A lone tryptophan stands out in a site otherwise crowded with aspartates and glutamates. The site belongs to a DUF7716 domain-containing protein, and our binder is an antibody Fv.

Target sequence: MTNQMKKIKFADVLSDVANLDWEDALYLPKNKEEWGLNCEAIIENPDNYEDCDVDDNPVAMSKINYRYVLLCDDLLSIIKNLQEQSAWYDLDNAYKAFIFYFENDSFIKLNA

Starting design: VH: QVQLVQSGGGVVQPGRSLKLSCLASGYRLIYYRMNWVKQRPGRGLEWIGRIRHAERFLHYNQDFKDRFTISRDKSKNTLYLQMNSLRPEDTAVYYCAREFHGSLDDWGQGTLVTVSS VL: DIQMTQSPSTLSASVGDRVTITCKASENIGITLSWYQQKPGKAPKLLIYGASSLATGVPSRFSGSGSGTDFTLTISSLQPDDFATYYCGQTYDNPFTFGQGTKVEVK

Co-folded model of the target and the binder:
Amino acid sequence: MTNQMKKIKFADVLSDVANLDWEDALYLPKNKEEWGLNCEAIIENPDNYEDCDVDDNPVAMSKINYRYVLLCDDLLSIIKNLQEQSAWYDLDNAYKAFIFYFENDSFIKLNA
Amino acid sequence: QVQLVQSGGGVVQPGRSLKLSCLASGYRLIYYRMNWVKQRPGRGLEWIGRIRHAERFLHYNQDFKDRFTISRDKSKNTLYLQMNSLRPEDTAVYYCAREFHGSLDDWGQGTLVTVSS
Amino acid sequence: DIQMTQSPSTLSASVGDRVTITCKASENIGITLSWYQQKPGKAPKLLIYGASSLATGVPSRFSGSGSGTDFTLTISSLQPDDFATYYCGQTYDNPFTFGQGTKVEVK
Repeated sequence: MTNQMKKIKFADVLSDVANLDWEDALYLPKNKEEWGLNCEAIIENPDNYEDCDVDDNPVAMSKINYRYVLLCDDLLSIIKNLQEQSAWYDLDNAYKAFIFYFENDSFIKLNA
Repeated sequence: QVQLVQSGGGVVQPGRSLKLSCLASGYRLIYYRMNWVKQRPGRGLEWIGRIRHAERFLHYNQDFKDRFTISRDKSKNTLYLQMNSLRPEDTAVYYCAREFHGSLDDWGQGTLVTVSS
Repeated sequence: DIQMTQSPSTLSASVGDRVTITCKASENIGITLSWYQQKPGKAPKLLIYGASSLATGVPSRFSGSGSGTDFTLTISSLQPDDFATYYCGQTYDNPFTFGQGTKVEVK
């Protein structure tokens, strides 16, 4: 049985956040050490999954070793915050901002 | 439509405990950051804390951290505020609120807690 | 903690007036600033998020502007329904903090 969820390079997700549906969620590999711009992300509405495991992760995601990370609304907020700090930003800064927000529930400050 | 319906308030003596409930409709609360906010009579708003995706992503205002606990029951789609060792200054209306768009976009109707001897 | 300071604390106005309320953050919060309206006995209602984005169902006479530390809520032509207390709030960093409120009352 093939996975019906579409996998997208995380770099492509971060470069095009404006086209994400706010209510969709980001899923990444369970092992956080595999995270990076080149890892494959899944973008899917969490309401499509009725069964969750004890860690509040959809069973369908756990079976493929993926986990719920953040709402796409959060990704939009993270990128908007970066754009306010700089007229432009690169994907390395986008990834750093994402990790910082995931770990702290607050926005990264990029002032050098 | 999203909605938060609160319950569990009342009048209690100092030193006692209360558990407030906040039932979410129209979305699964486990996927959102959920917040509690305190408002004393005639006063402004004071943030208590937030839970995101299970208890490991809890953040509290330090003023409440030692007495208040935020939790949820995913099978009931319900957010809780456990308040212990209550004091007269805890007399307030307590709101639950969903965080979305970097803001508190949906608020419960509020629950009055009165702490008096 | 990021302190949020609103001005004025109380504002007397008439229907049709242009009303301006300011909010100053003690440090740079980018655009992570929201405005809320609260009427007596009611929960706060989100008006503006992201400093300038209008929340769903909010009349277009409300607008927000600013970034960094200085923010403004404007009501272009005050209506009877707009007499209320207004709060700014930041969600940039923990703990979330709110301004002390601005009461807009009948002149």

All structures and outcomes here are computed predictions, not measurements. Numbering runs sequentially along each chain, without an antibody scheme. Binder residues are marked heavy or light, and unmarked residues are the target's. Each mutant is compared with the reference, the best design so far.

We begin with R to E at heavy position 50 and D to S at light position 93. The result is a large predicted loss. Heavy R50, in CDR-H2, forms a salt bridge with the target's D105, whereas glutamate sets two negative charges side by side. Light D93 only grazes the target, so repulsion is the likelier cause.

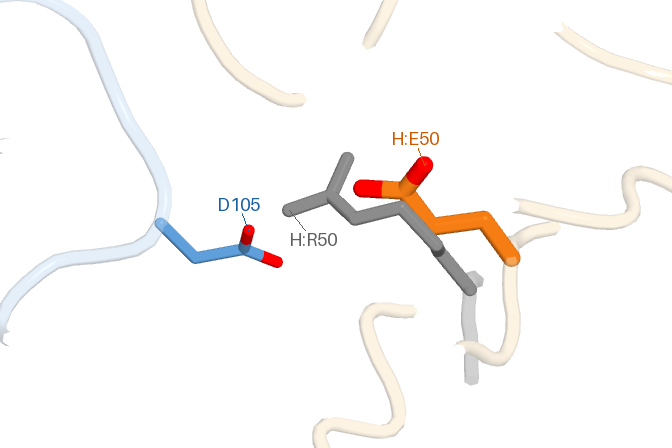
R to E at heavy position 50 beside target D105, with the old side chain gray, the new one orange and target residues blue. Here and below, any dashes link polar atoms that lie close in one sampled model; some don't hold up in repeat predictions, and the text doesn't count them.

Take heavy R to Y at position 33, R to K at 50 and F to I at 57, with light T to S at 32. The combination is predicted to be neutral and is not kept. Heavy position 33, in CDR-H1, gives up a salt bridge to D74, but its tyrosine still lies against Y101 and hydrogen-bonds to D105. That may offset the faint contacts of heavy K50 and heavy I57.

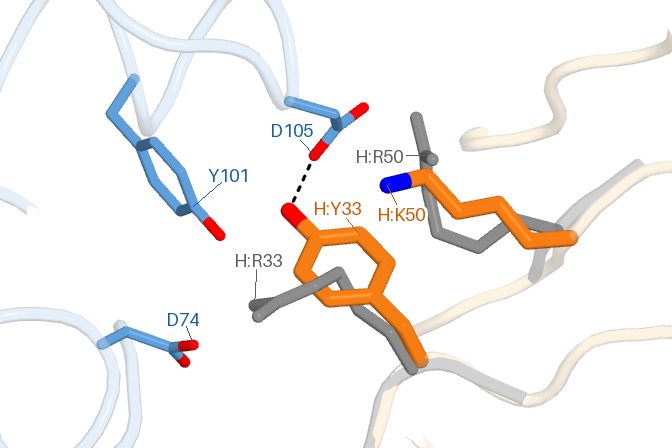
Heavy R to Y at position 33 and R to K at 50, with target D74, Y101 and D105.

Now combine heavy Y to F at position 32 and F to V at 100 with light G to Y at 30 and I to S at 31. This mutant ranks higher and becomes the reference. In CDR-L1, light Y30 rests against the helical E84 and Q85, where glycine makes no lasting contact, and light S31 replaces nonpolar contact with E84 by hydrogen bonds. Heavy F32 keeps L71, while heavy V100 keeps the tryptophan, W22, but leaves L71 and D73. The light swaps plausibly supply the gain, though neither is tested alone.

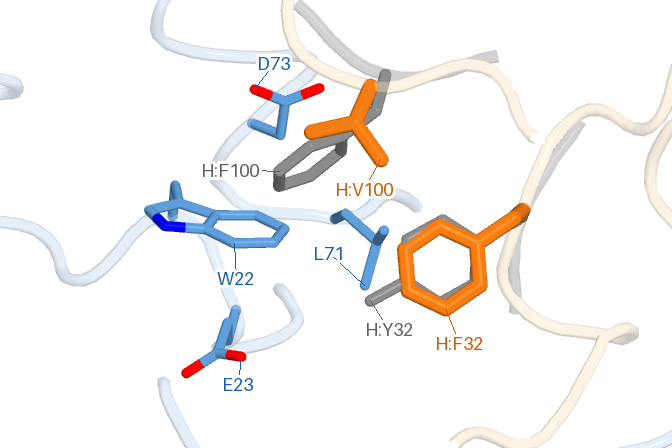
Heavy F to V at position 100 and Y to F at 32, with target W22, E23, L71 and D73.

With I to L at heavy position 30 and Y to D at light position 30, the modelled interaction gets weaker. Leucine touches D56 as isoleucine does. The aspartate, however, loses Q85 and brings a negative charge next to E84, probably the costlier change.

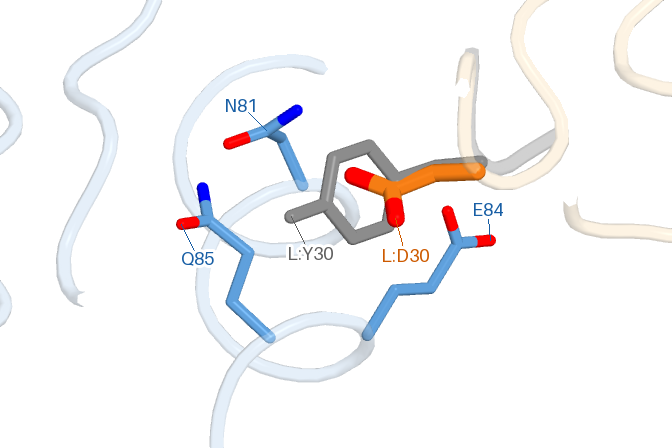
Light Y to D at position 30, with target N81, E84 and Q85.

Swapping heavy R to S at position 52 and G to A at 102 gives a better predicted binder, and both swaps enter the reference. Serine surrenders the arginine's salt bridges to D74 and D105, and the alanine in CDR-H3 merely brushes D73 and S77, so direct contacts do not explain the gain. Nearby, heavy H53 and heavy A54 acquire hydrogen bonds with D56. Perhaps a smaller side chain lets CDR-H2 settle against that target loop.

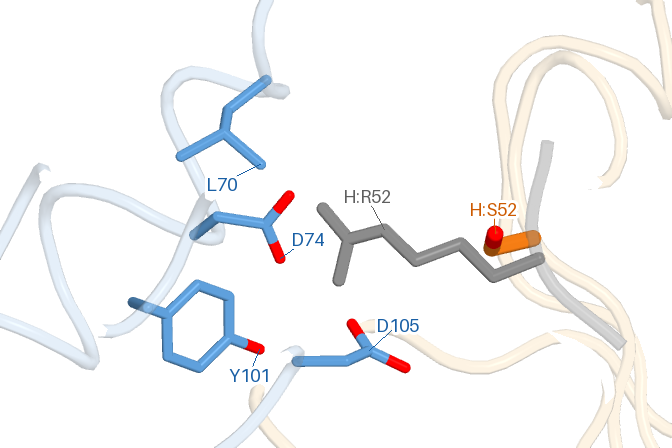
Heavy R to S at position 52, with target L70, D74, Y101 and D105.

Consider heavy H to W at position 53, F to R at 57, H to I at 101 and A to S at 102. This mutant ranks lower. Heavy W53 loses the hold on D56, and heavy I101 loses W22 and the side-chain hydrogen bond to D73. Heavy R57 gains a salt bridge to D105 and heavy S102 a hydrogen bond to S77, but these apparently cannot make up for the histidines.

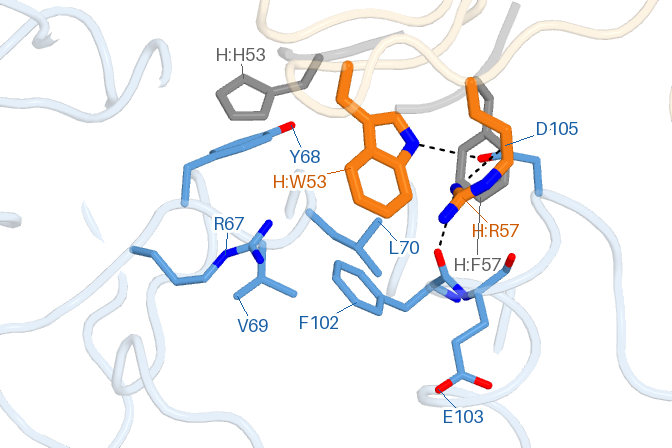
Heavy F to R at position 57 and H to W at 53, with target residues including Y68, F102, E103 and D105.

Another mutant carries heavy R to F at position 28, R to S at 33, R to Y at 56 and F to L at 57. It is a far poorer predicted binder. In CDR-H1, heavy F28 cannot donate the hydrogen bonds to the backbone of Y49 and E50, and heavy S33 no longer reaches D74, Y101 or D105. Heavy Y56 removes a positive charge near R67 and bonds to D56, seemingly too little compensation.

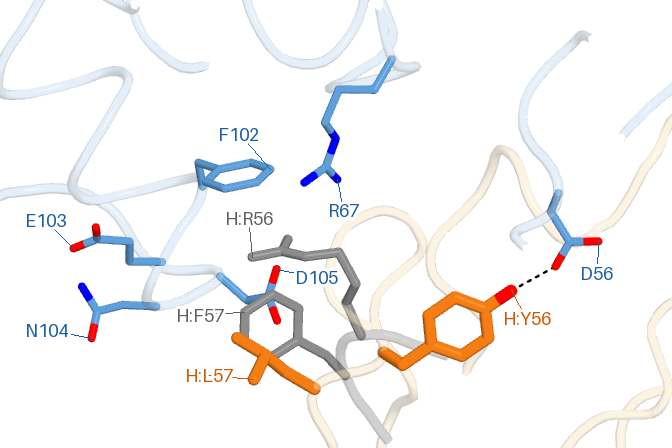
Heavy F to L at position 57 and R to Y at 56, with target D56, R67 and F102 through D105.

Changing heavy R to H at position 33, H to D at 53, A to L at 54 and E to A at 55 leaves the ranking about level, and the reference stands. Heavy H33 hydrogen-bonds to D74 and Y101, suggesting that polar contacts can stand in for salt bridges here. Heavy D53 leaves D56 and sits near the like-charged D74, but it bonds to Y68, which heavy L54 also leans against. The gains and losses may cancel.

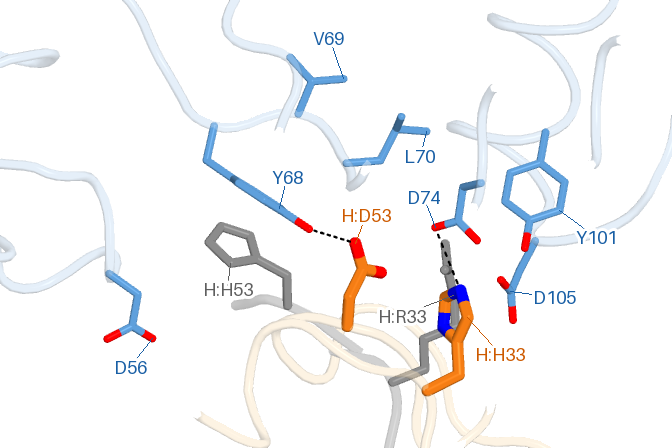
Heavy R to H at position 33 and H to D at 53, with target residues including D56, Y68, D74 and Y101.

Heavy F to T at position 32, R to S at 50, F to L at 57 and R to N at 98 are together predicted to be deleterious. Threonine scarcely reaches L71, a hydrophobic partner of the phenyl ring, and leucine loses E103. Serine drops the salt bridge to D105. Notice that heavy R33, though unchanged, also loses its salt bridges: swaps can disturb contacts beyond their own positions.

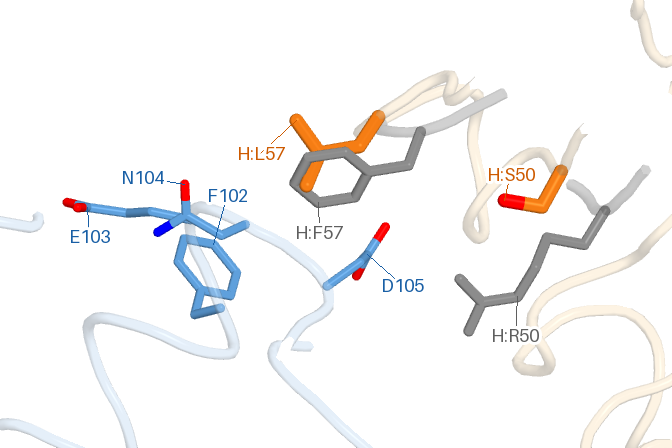
Heavy F to L at position 57 and R to S at 50, with target F102 through D105.

Within CDR-H3, take heavy H to L at position 101 and A to Y at 102. The modelled interaction gets much weaker. Leucine nestles against W22, D73 and L76, and tyrosine against S77, Y101 and F107, so packing is plentiful. Yet the hydrogen bonds to D73 disappear. Covering a carboxylate without offering it a partner is costly and may explain the loss, along with the broken bridge from heavy R33 to D105.

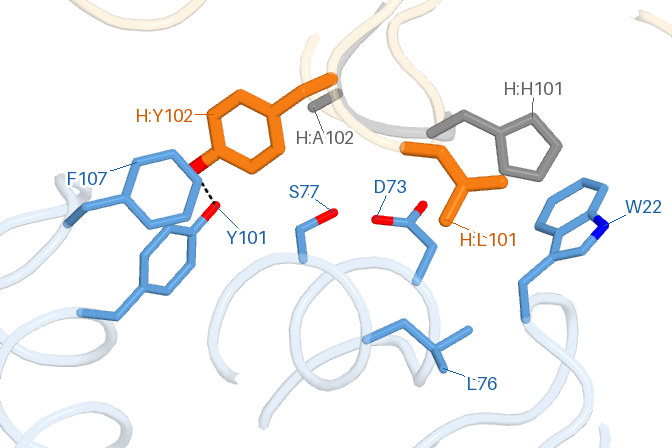
Heavy H to L at position 101 and A to Y at 102, with target W22, D73, L76, S77, Y101 and F107.

Pairing heavy A to L at position 54 and A to V at 102 with light Y to R at 30 and Y to F at 92 brings a predicted loss. Light R30 touches E84 without forming a salt bridge and loses Q85. Light F92, in CDR-L3, lets go of F107, which heavy V102 now meets. Heavy L54 contacts D56 and Y68, but both it and heavy H53 lack the earlier hydrogen bonds to D56. No single swap can be blamed.

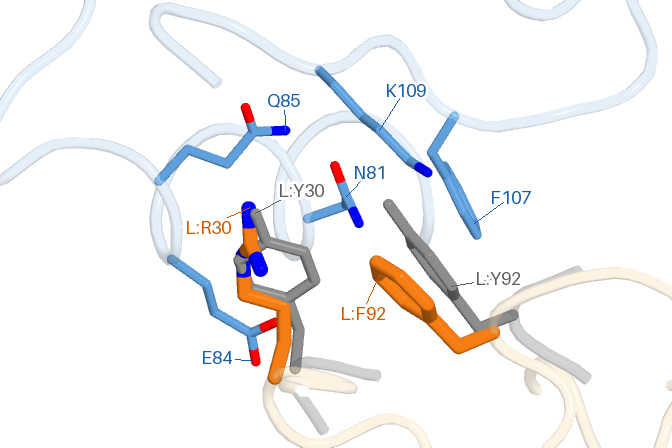
Light Y to R at position 30 and Y to F at 92, with target N81, E84, Q85, F107 and K109.

The mutant with heavy Y to F at position 27 and R to E at 33 ranks lower. Heavy Y27 has only a glancing contact with D47 to lose. Heavy E33, by contrast, faces D74 and D105 with their own charge where arginine bridges both, so repulsion is the natural inference.

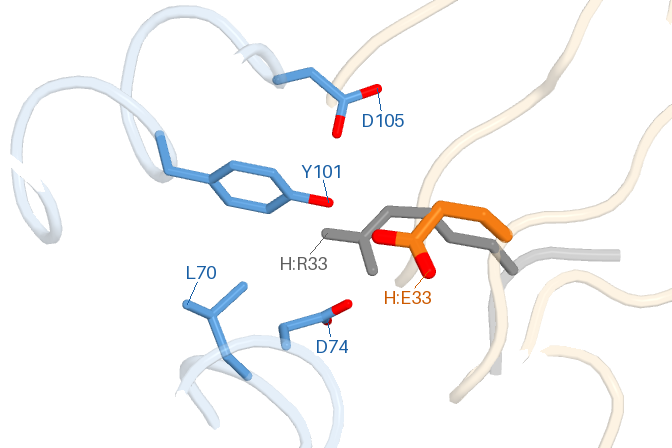
Heavy R to E at position 33, with target L70, D74, Y101 and D105.

Next come heavy G to V at position 26, F to M at 57 and R to K at 98, with light Y to S at 30. They make a poorer predicted binder. Heavy positions 26 and 98 have little or no target contact, and methionine preserves the packing along E103, N104 and D105. Likelier causes are that light S30 falls short of Q85 and that heavy H53 and heavy A54 disengage from D56.

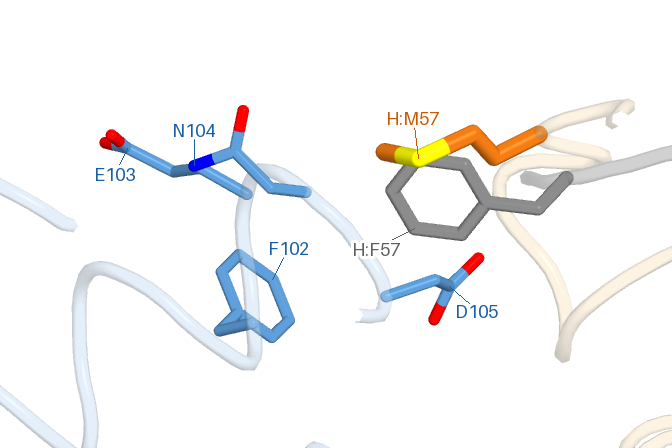
Heavy F to M at position 57, with target F102 through D105.

Swapping heavy I to V at position 30 and R to S at 50 is predicted to be deleterious. The shorter valine in CDR-H1 retains D56 but misses C52. Serine again forfeits the bridge to D105, and heavy R33 again loses its bridge to D74, hinting that heavy position 50 helps organize this acidic patch.

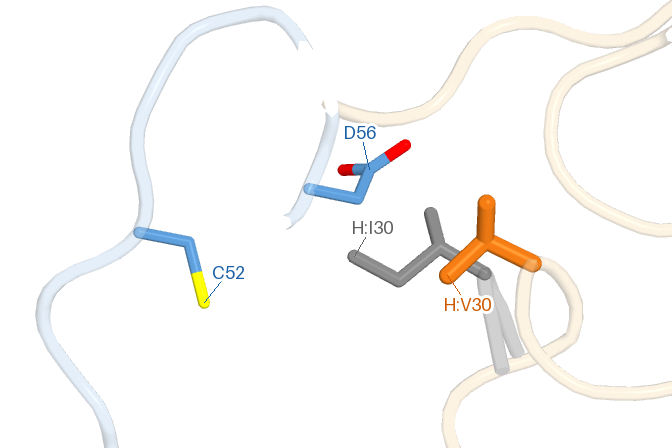
Heavy I to V at position 30, with target C52 and D56.

With heavy I to M at position 30 and H to K at 53, plus light S to K at 31 and Y to Q at 92, the modelled interaction weakens. Heavy M30 loses C52, and heavy K53 finds no stable partner. Light Q92 exchanges packing against F107 and K109 for a hydrogen bond to N81. Light K31 does pair with E84, but added positive charge apparently cannot replace the lost fit.

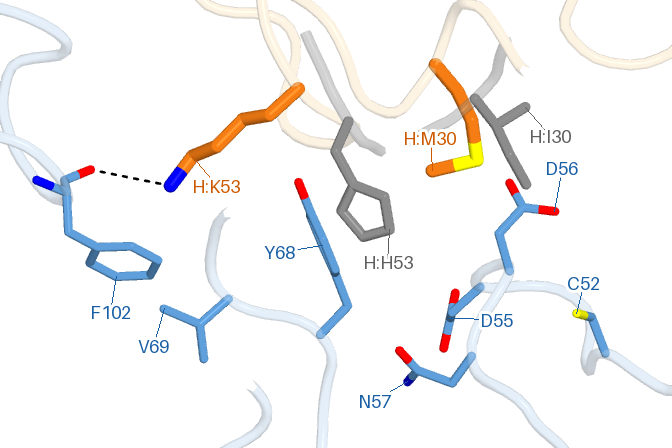
Heavy H to K at position 53 and I to M at 30, with target residues including C52, D56 and Y68.

Heavy R to K at position 50 and A to R at 102 are together predicted to be neutral, leaving the reference unchanged. Lysine only skims D105, while the new arginine lies along S77 and F107 and hydrogen-bonds to Y101. Either these contacts repay the lost salt bridge, or a positive charge near D105 is enough.

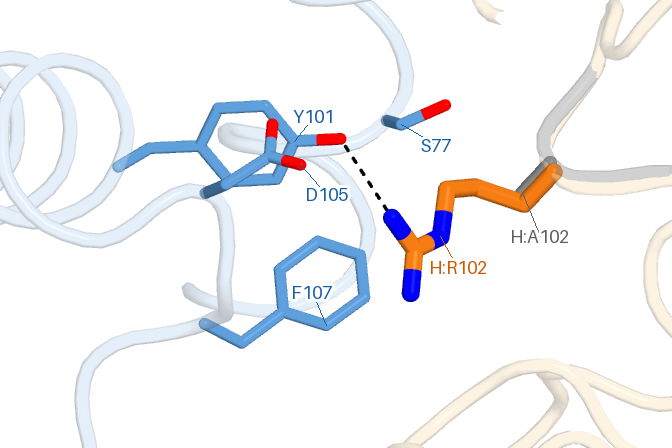
Heavy A to R at position 102, with target S77, Y101, D105 and F107.

The best design overall ranks far higher than the start, and its interface is predicted with confidence. It carries heavy Y to F at position 32, R to S at 52, F to V at 100 and G to A at 102, with light G to Y at 30 and I to S at 31.

Final design: VH: QVQLVQSGGGVVQPGRSLKLSCLASGYRLIYFRMNWVKQRPGRGLEWIGRISHAERFLHYNQDFKDRFTISRDKSKNTLYLQMNSLRPEDTAVYYCAREVHASLDDWGQGTLVTVSS VL: DIQMTQSPSTLSASVGDRVTITCKASENIYSTLSWYQQKPGKAPKLLIYGASSLATGVPSRFSGSGSGTDFTLTISSLQPDDFATYYCGQTYDNPFTFGQGTKVEVK

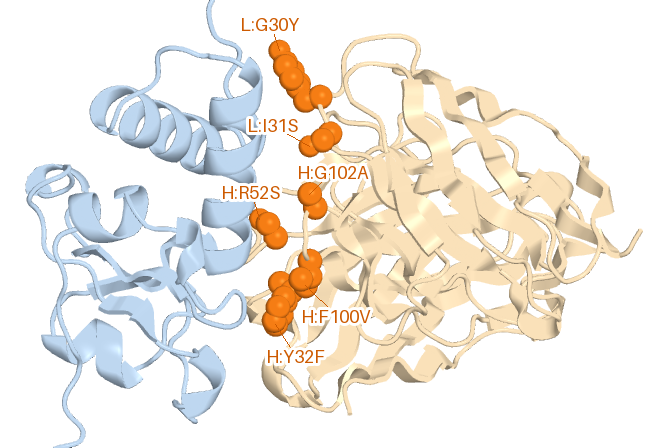
The whole final complex, with the target pale blue, the binder pale orange and side chains that differ from the start as orange spheres.

What does this target want? Since every mutant combines swaps, the answers are inferences. At D74 and D105, the predictions favor a positive side chain at heavy position 50 and arginine at heavy position 33, where hydrogen-bonding tyrosine or histidine also appears tolerable. Heavy position 52 can be small. Around D56 they favor heavy I30, heavy H53 and heavy A54, backed by framework salt bridges from heavy R72 and heavy K74, while heavy R28 and heavy Y31 hold the neighboring surface.

Near W22, the favored arrangement is heavy H101 bonding to D73, heavy V100 against the tryptophan and heavy F32 on L71. The light chain is predicted to do best with tyrosine at position 30 across E84 and Q85, a small hydrogen-bonding serine at 31, and tyrosine at 92 on F107 and K109.

The predictions disfavor acidic side chains at heavy positions 33 and 50 or light position 30, serine at those two heavy positions, and aliphatic replacements for heavy H101. On this acidic surface they favor well-placed hydrogen bonds and charges over simply adding bulk or positive charge.